# Side-chain replacements in a minibinder for Treponema acylphosphatase

The target is acylphosphatase from Treponema.

Target sequence: MRRKRWVLHMRKETSPNTGRKAARAFVEGRVQGVGFRYWTVQVAREFGITGWVRNCPDYSVEIFAEGEGSALYDFFDAVQHTHPRAYISNFTVTAAQYQGLPSFEILF

Starting binder sequence: ELSFKPNATSPQGRLAAYYGNLLLRKESRRNGNIAALIRRFERGLARTPDSDGHAVFREAKERVLAFLRSQ

All structures and binding outcomes here are computed predictions rather than measurements.

## Step 1: L23Y and F57V

Problem. The binder's L23, in helix 1, rests against target F47, while its F57, in helix 3, lies across target W39, Q42, V43 and E46. True or false: L23Y with F57V weakens predicted binding.

Solution. True, predicted binding weakens, and the starting design remains the incumbent, the best so far. The variant has no reliable placement on the target. Tyrosine may crowd F47, or valine may be too short to cover the patch that phenylalanine occupies.

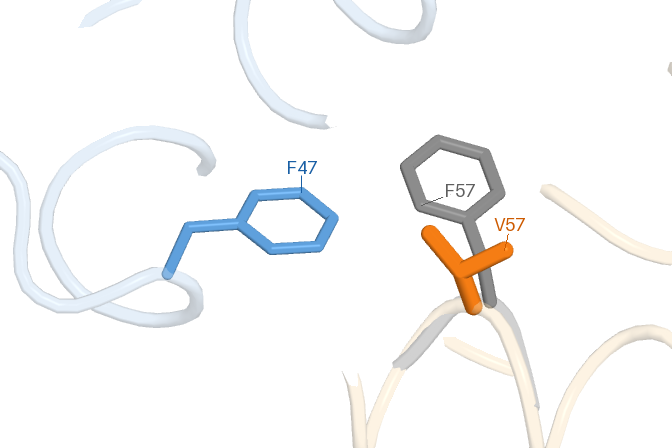
F57V near target F47, with the old binder overlaid on the new pose, the old side chain gray, the new one orange and the target residue blue. In every panel, a dashed line is a polar contact in that particular model; the discussion ignores those that don't recur across predictions.

## Step 2: L15I and F57M

Problem. The binder's L15, in helix 1, touches target loop residues T82 and P84, and its F57 covers the patch from target W39 to E46. Is L15I with F57M a predicted upgrade over the incumbent?

Solution. Yes, it is a large predicted upgrade, and both replacements are carried forward. I15 keeps the loop contacts, and M57 lies against W39, Q42 and V43. Flexible methionine may fit this helical surface better than a rigid ring while offering more reach than valine, but isoleucine could also account for the gain.

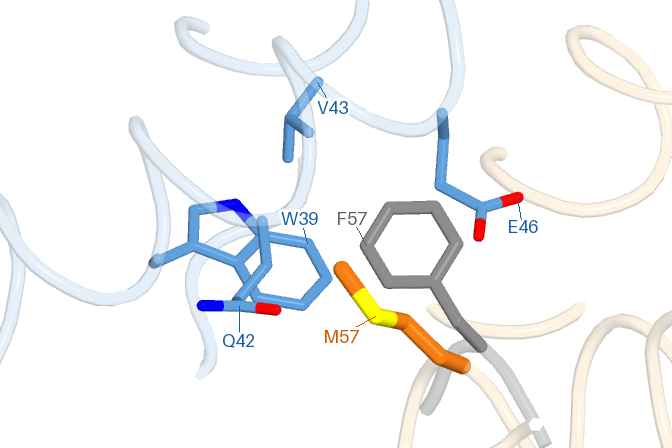
F57M with target W39, Q42, V43 and E46.

## Step 3: G44R

Problem. Binder G44, in helix 2, has no consistent contact with the target. How is predicted binding affected by G44R?

Solution. Positively, and R44 joins the incumbent. It forms a salt bridge with target E46 and a hydrogen bond to that residue's backbone. Binder Y19 also gains a hydrogen bond to E46, while binder K26 loses its bond to the E46 backbone. The benefit probably comes from a long, positive side chain reaching an acid that glycine cannot.

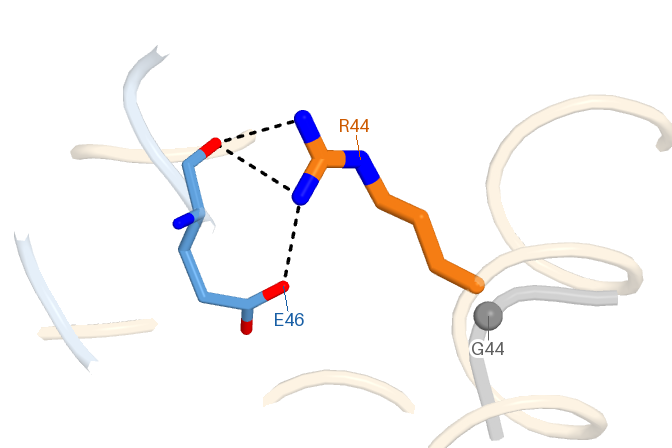
G44R with target E46.

## Step 4: R29E and K61M

Problem. Binder R29, in helix 1, forms a salt bridge with target D74, as binder K61, in helix 3, does with target E46. True or false: R29E with K61M makes a weaker predicted binder.

Solution. True, it is predicted to be much weaker, and the incumbent stands. No trustworthy bound arrangement emerges. Glutamate likely repels D74, and neutral methionine cannot form a salt bridge, though their shares of the loss are unknown.

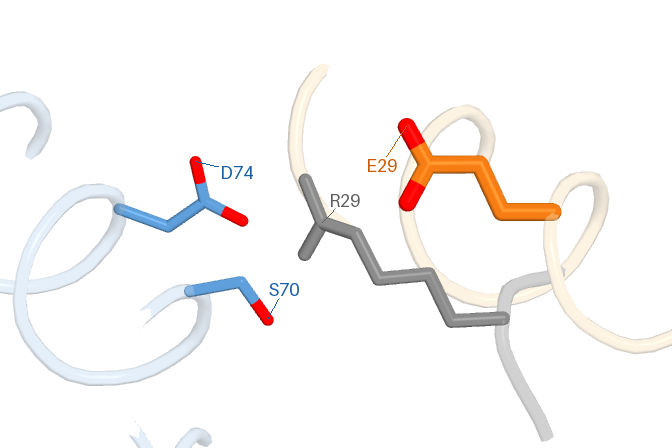
R29E with target S70 and D74.

## Step 5: L23Q

Problem. Binder L23 sits against target F47. Is L23Q an upgrade for modelled binding?

Solution. No, it is a steep downgrade in the model, so L23 stays. The variant cannot be placed with confidence. This lone replacement suggests that a polar amide is a poor substitute for leucine's hydrocarbon beside the F47 ring.

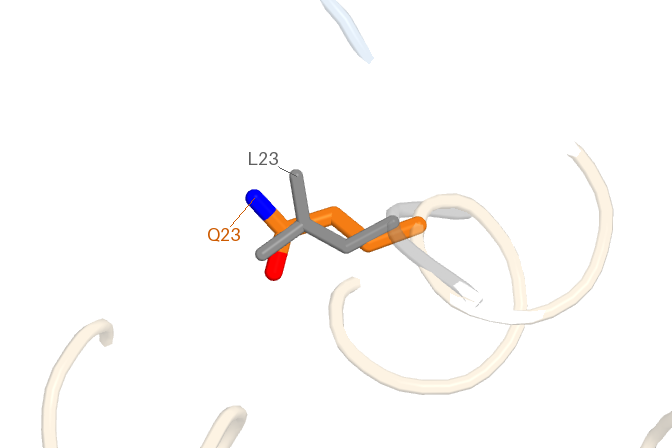
L23Q, with the old binder overlaid on the new pose and no target residue near enough to draw.

## Step 6: K26R

Problem. Binder K26, in helix 1, also leans on target F47. How is expected binding affected by K26R?

Solution. It isn't, really, and the incumbent keeps K26. R26 touches target F47 and A71, forms salt bridges with E68 and D74, and hydrogen-bonds to S70, while binder L22 loses contact with F47. That loss, or the cost of stripping water from charged groups, may cancel the new interactions.

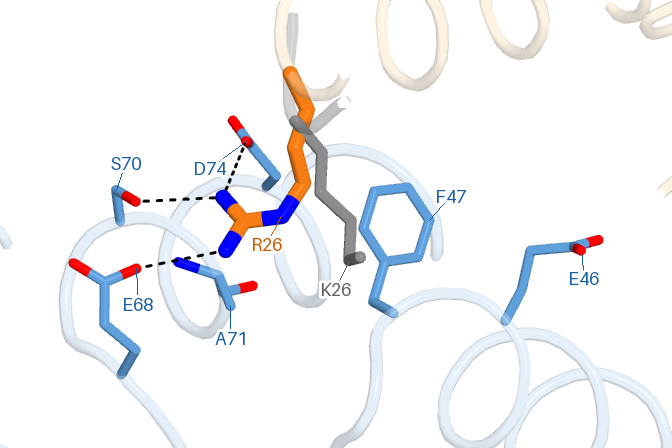
K26R with target E46, F47, E68, S70, A71 and D74.

## Step 7: Y18R and R25M

Problem. In binder helix 1, Y18 rests against and hydrogen-bonds to target D77 and H81, and R25 forms salt bridges with target D74 and D77. True or false: Y18R with R25M weakens computed binding.

Solution. True, computed binding falls sharply, and neither replacement is kept. The binder shifts position, with R18 pairing with target E46 and M25 finding no lasting partner. Together the original residues probably hold helix 1 in register along the target.

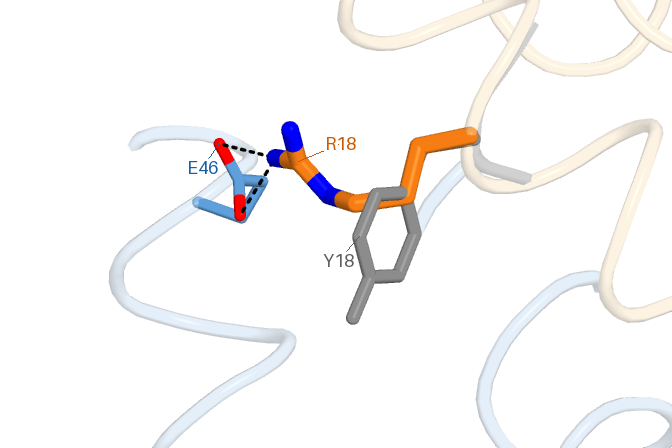
Y18R with target E46, the old binder superimposed on the new pose.

## Step 8: L22P and L23F

Problem. Binder L22, in helix 1, touches target F47, D77 and A78, and its neighbor L23 touches F47. Is L22P with L23F a predicted upgrade?

Solution. No, it is a large predicted downgrade, and both leucines remain. The bound arrangement is uncertain. Proline lacks the backbone amide hydrogen that a helix relies on, so it may distort helix 1. Phenylalanine may also be too bulky at position 23, as tyrosine may be in step 1.

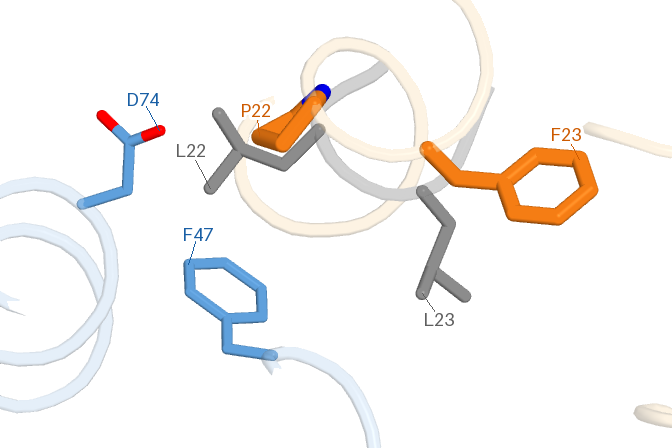
L22P and L23F with target F47 and D74, the old binder overlaid on the new pose.

## Step 9: R29E and V56K

Problem. Binder R29 pairs with target D74, and binder V56, in helix 3, lies against target W39. How is modelled binding affected by R29E with V56K?

Solution. Negatively, and by a wide margin, so the incumbent holds. No dependable pose is found. Repulsion from D74 is again plausible, and lysine may pay a penalty for burying its charge beside W39. Neither effect is isolated.

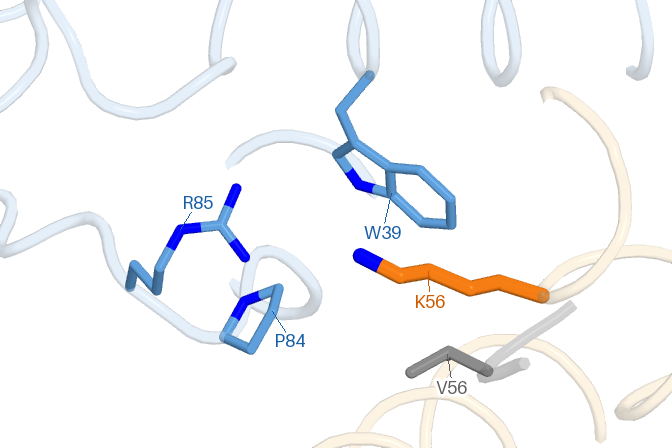
V56K with target W39, P84 and R85.

## Step 10: R44H

Problem. Binder R44 engages both the side chain and backbone of target E46. True or false: R44H makes a weaker predicted binder.

Solution. True, predicted binding weakens, and R44 is retained. H44 has no persistent target contact. Histidine is shorter and mostly neutral, so this result, like step 3, suggests that the position benefits from reach and positive charge.

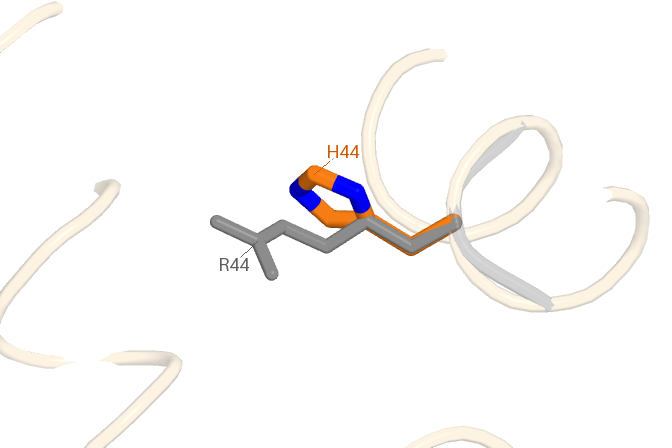
R44H, with the old binder superimposed on the new pose and no target residue in drawing range.

## Step 11: Y19R

Problem. Binder Y19, in helix 1, nestles among target W39, V43, E46, F47, A78 and T82 and hydrogen-bonds to E46. Is Y19R an upgrade for expected binding?

Solution. No, a severe downgrade is expected, and the incumbent is unchanged. The variant finds no convincing seat on the target. Despite E46, this site is largely nonpolar and probably accommodates a charged group poorly.

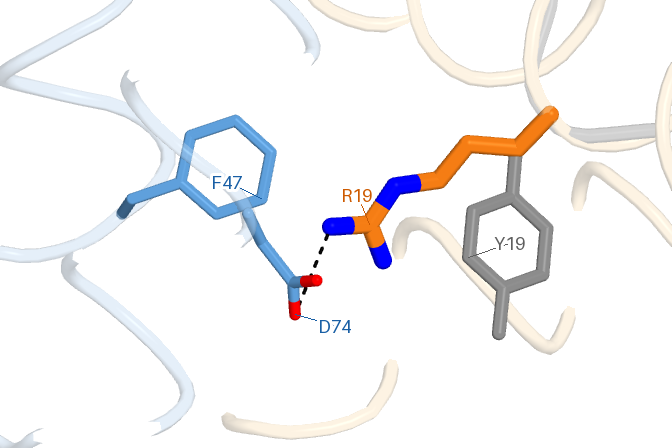
Y19R with target F47 and D74, the old binder overlaid on the new pose.

## Step 12: Y19F and R25E

Problem. Binder Y19 occupies that largely nonpolar site, and binder R25 bridges target D74 and D77. How is computed binding affected by Y19F with R25E?

Solution. Very negatively, and both replacements are dropped. F19 keeps most of tyrosine's contacts but loses T82 and the hydrogen bond to E46, while E25 has no stable partner. Binder Y18 and L22 stop packing against D77, and L22 also leaves F47. Elsewhere, binder I15 reaches target H83, and binder G53 and H54 meet target Q42. Placing an acid near the aspartates seems the likelier cause, although Y19F may contribute.

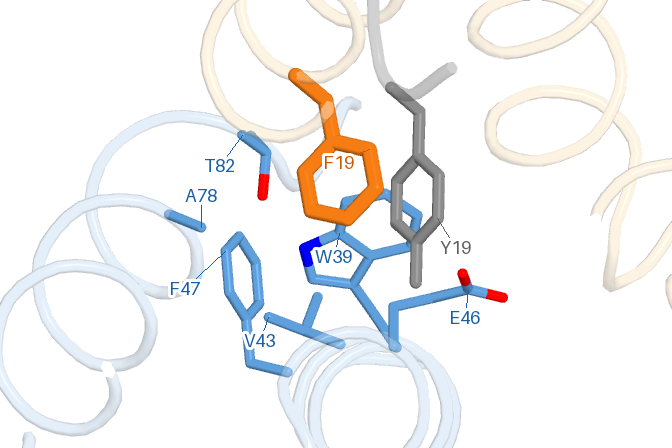
Y19F with target W39, V43, E46, F47, A78 and T82.

## Step 13: Y19L and A46R

Problem. Binder Y19 touches the broad site spanning target W39, F47 and A78, whereas binder A46, in helix 2, has no regular target contact. True or false: Y19L with A46R weakens predicted binding.

Solution. False, predicted binding strengthens, and both replacements enter the incumbent. L19 touches only W39, and binder R46 has no steady partner on the target. In a binder loop, the G53 backbone gains a hydrogen bond to target Q42, and H54 settles against the same residue.

A smaller nonpolar side chain may let the binder seat better, or the added positive charge may suit this acidic face from a distance. The contacts do not settle the matter, since the same Q42 interactions accompany the loss in step 12.

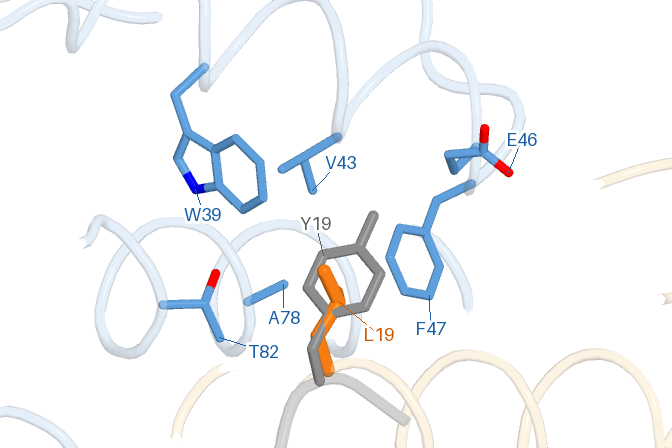
Y19L with target W39, V43, E46, F47, A78 and T82.

## Step 14: G53L

Problem. Binder G53, in the loop before helix 3, hydrogen-bonds through its backbone to target Q42. Is G53L a modelled upgrade over the incumbent?

Solution. No, it is modelled as a major downgrade, and G53 stays. The binder's placement becomes unreliable. The loop may need backbone angles that glycine adopts easily, or there may be no room for a side chain so close to the target.

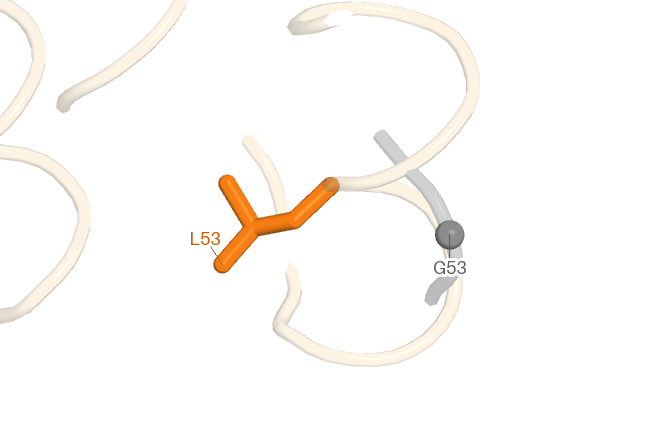
G53L, with the old binder overlaid on the new pose and no target residue close enough to show.

## Step 15: L22A

Problem. Binder L22 contacts target F47, D77 and A78. How is predicted binding affected by L22A?

Solution. Hardly at all, and the incumbent keeps L22. A22 only grazes F47, so leucine's extra packing apparently adds little. Alanine favors helices, which fits the idea that any harm from proline in step 8 comes through the backbone.

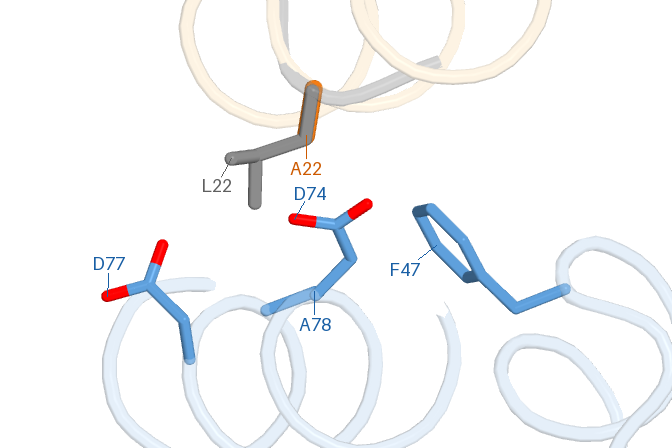
L22A with target F47, D74, D77 and A78.

## Step 16: R29A and K61R

Problem. Binder R29 and K61 form salt bridges with target D74 and E46, respectively. True or false: R29A with K61R weakens expected binding.

Solution. True, expected binding is far weaker, and the incumbent remains. A29 loses hold of the target, while R61 keeps the bridge to E46. Binder L23 now touches E46, and binder E27 brings a like charge close to it. Binder R44 loses its bond to the E46 backbone, and M57 comes away from target Q42 and V43.

Every variant lacking R29 fares badly, which points to the D74 bridge. Each carries another replacement, however, and here the rearrangement around E46 may also matter.

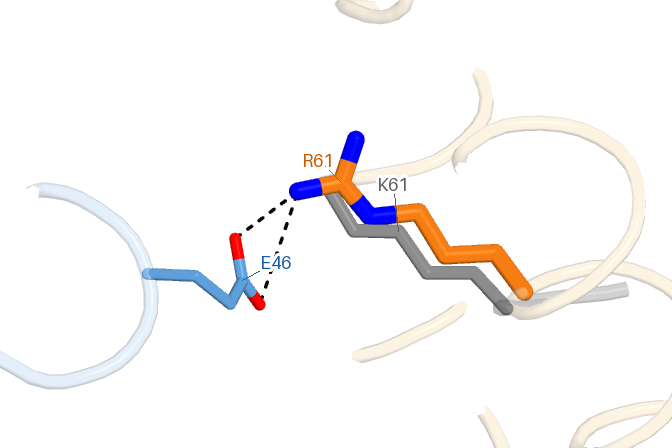
K61R with target E46.

## The design with L15I, Y19L, G44R, A46R and F57M

The overall best is the incumbent from step 13, which is predicted to bind far better than the start.

Final sequence: ELSFKPNATSPQGRIAAYLGNLLLRKESRRNGNIAALIRRFERRLRRTPDSDGHAVMREAKERVLAFLRSQ

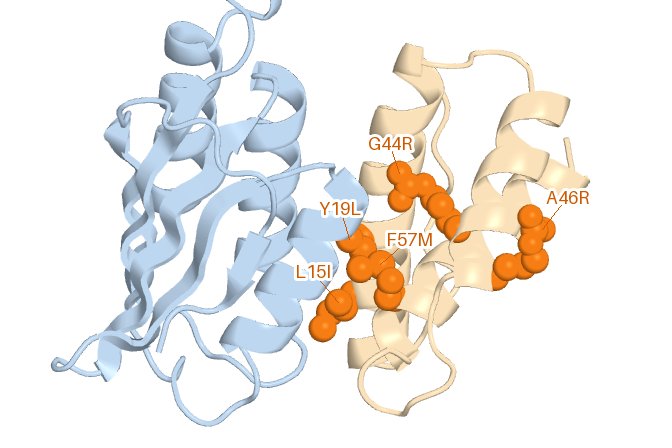
The whole final complex, with the target pale blue, the binder pale orange and the side chains that differ from the start as orange spheres.

## What this target wants from a binder

The predictions favor positive side chains facing the target's acids: binder R25 at D74 and D77, R29 at D74, and R44 and K61 at E46. The evidence is cleanest for arginine at 44, which is tested alone. Binder Y18 adds hydrogen bonds to target D77 and H81.

They also favor medium-sized nonpolar side chains for packing: binder L23 on target F47, L19 and V56 on target W39, M57 across the patch from target W39 to E46, and I15 on target T82 and P84. Support for I15, L19, M57 and the noncontacting R46 comes only from paired replacements. Glycine is preferred at binder position 53, beside target Q42, while position 22 tolerates alanine and position 26 accepts lysine or arginine.

The predictions disfavor arginine at binder position 19, glutamine at 23, histidine at 44 and leucine at 53. Paired replacements also caution against acidic or neutral residues at 25 and 29, aromatic rings at 23, proline at 22 and positive charge at 18 or 56. Matching the local chemistry appears to matter more for predicted binding than simply adding contacts.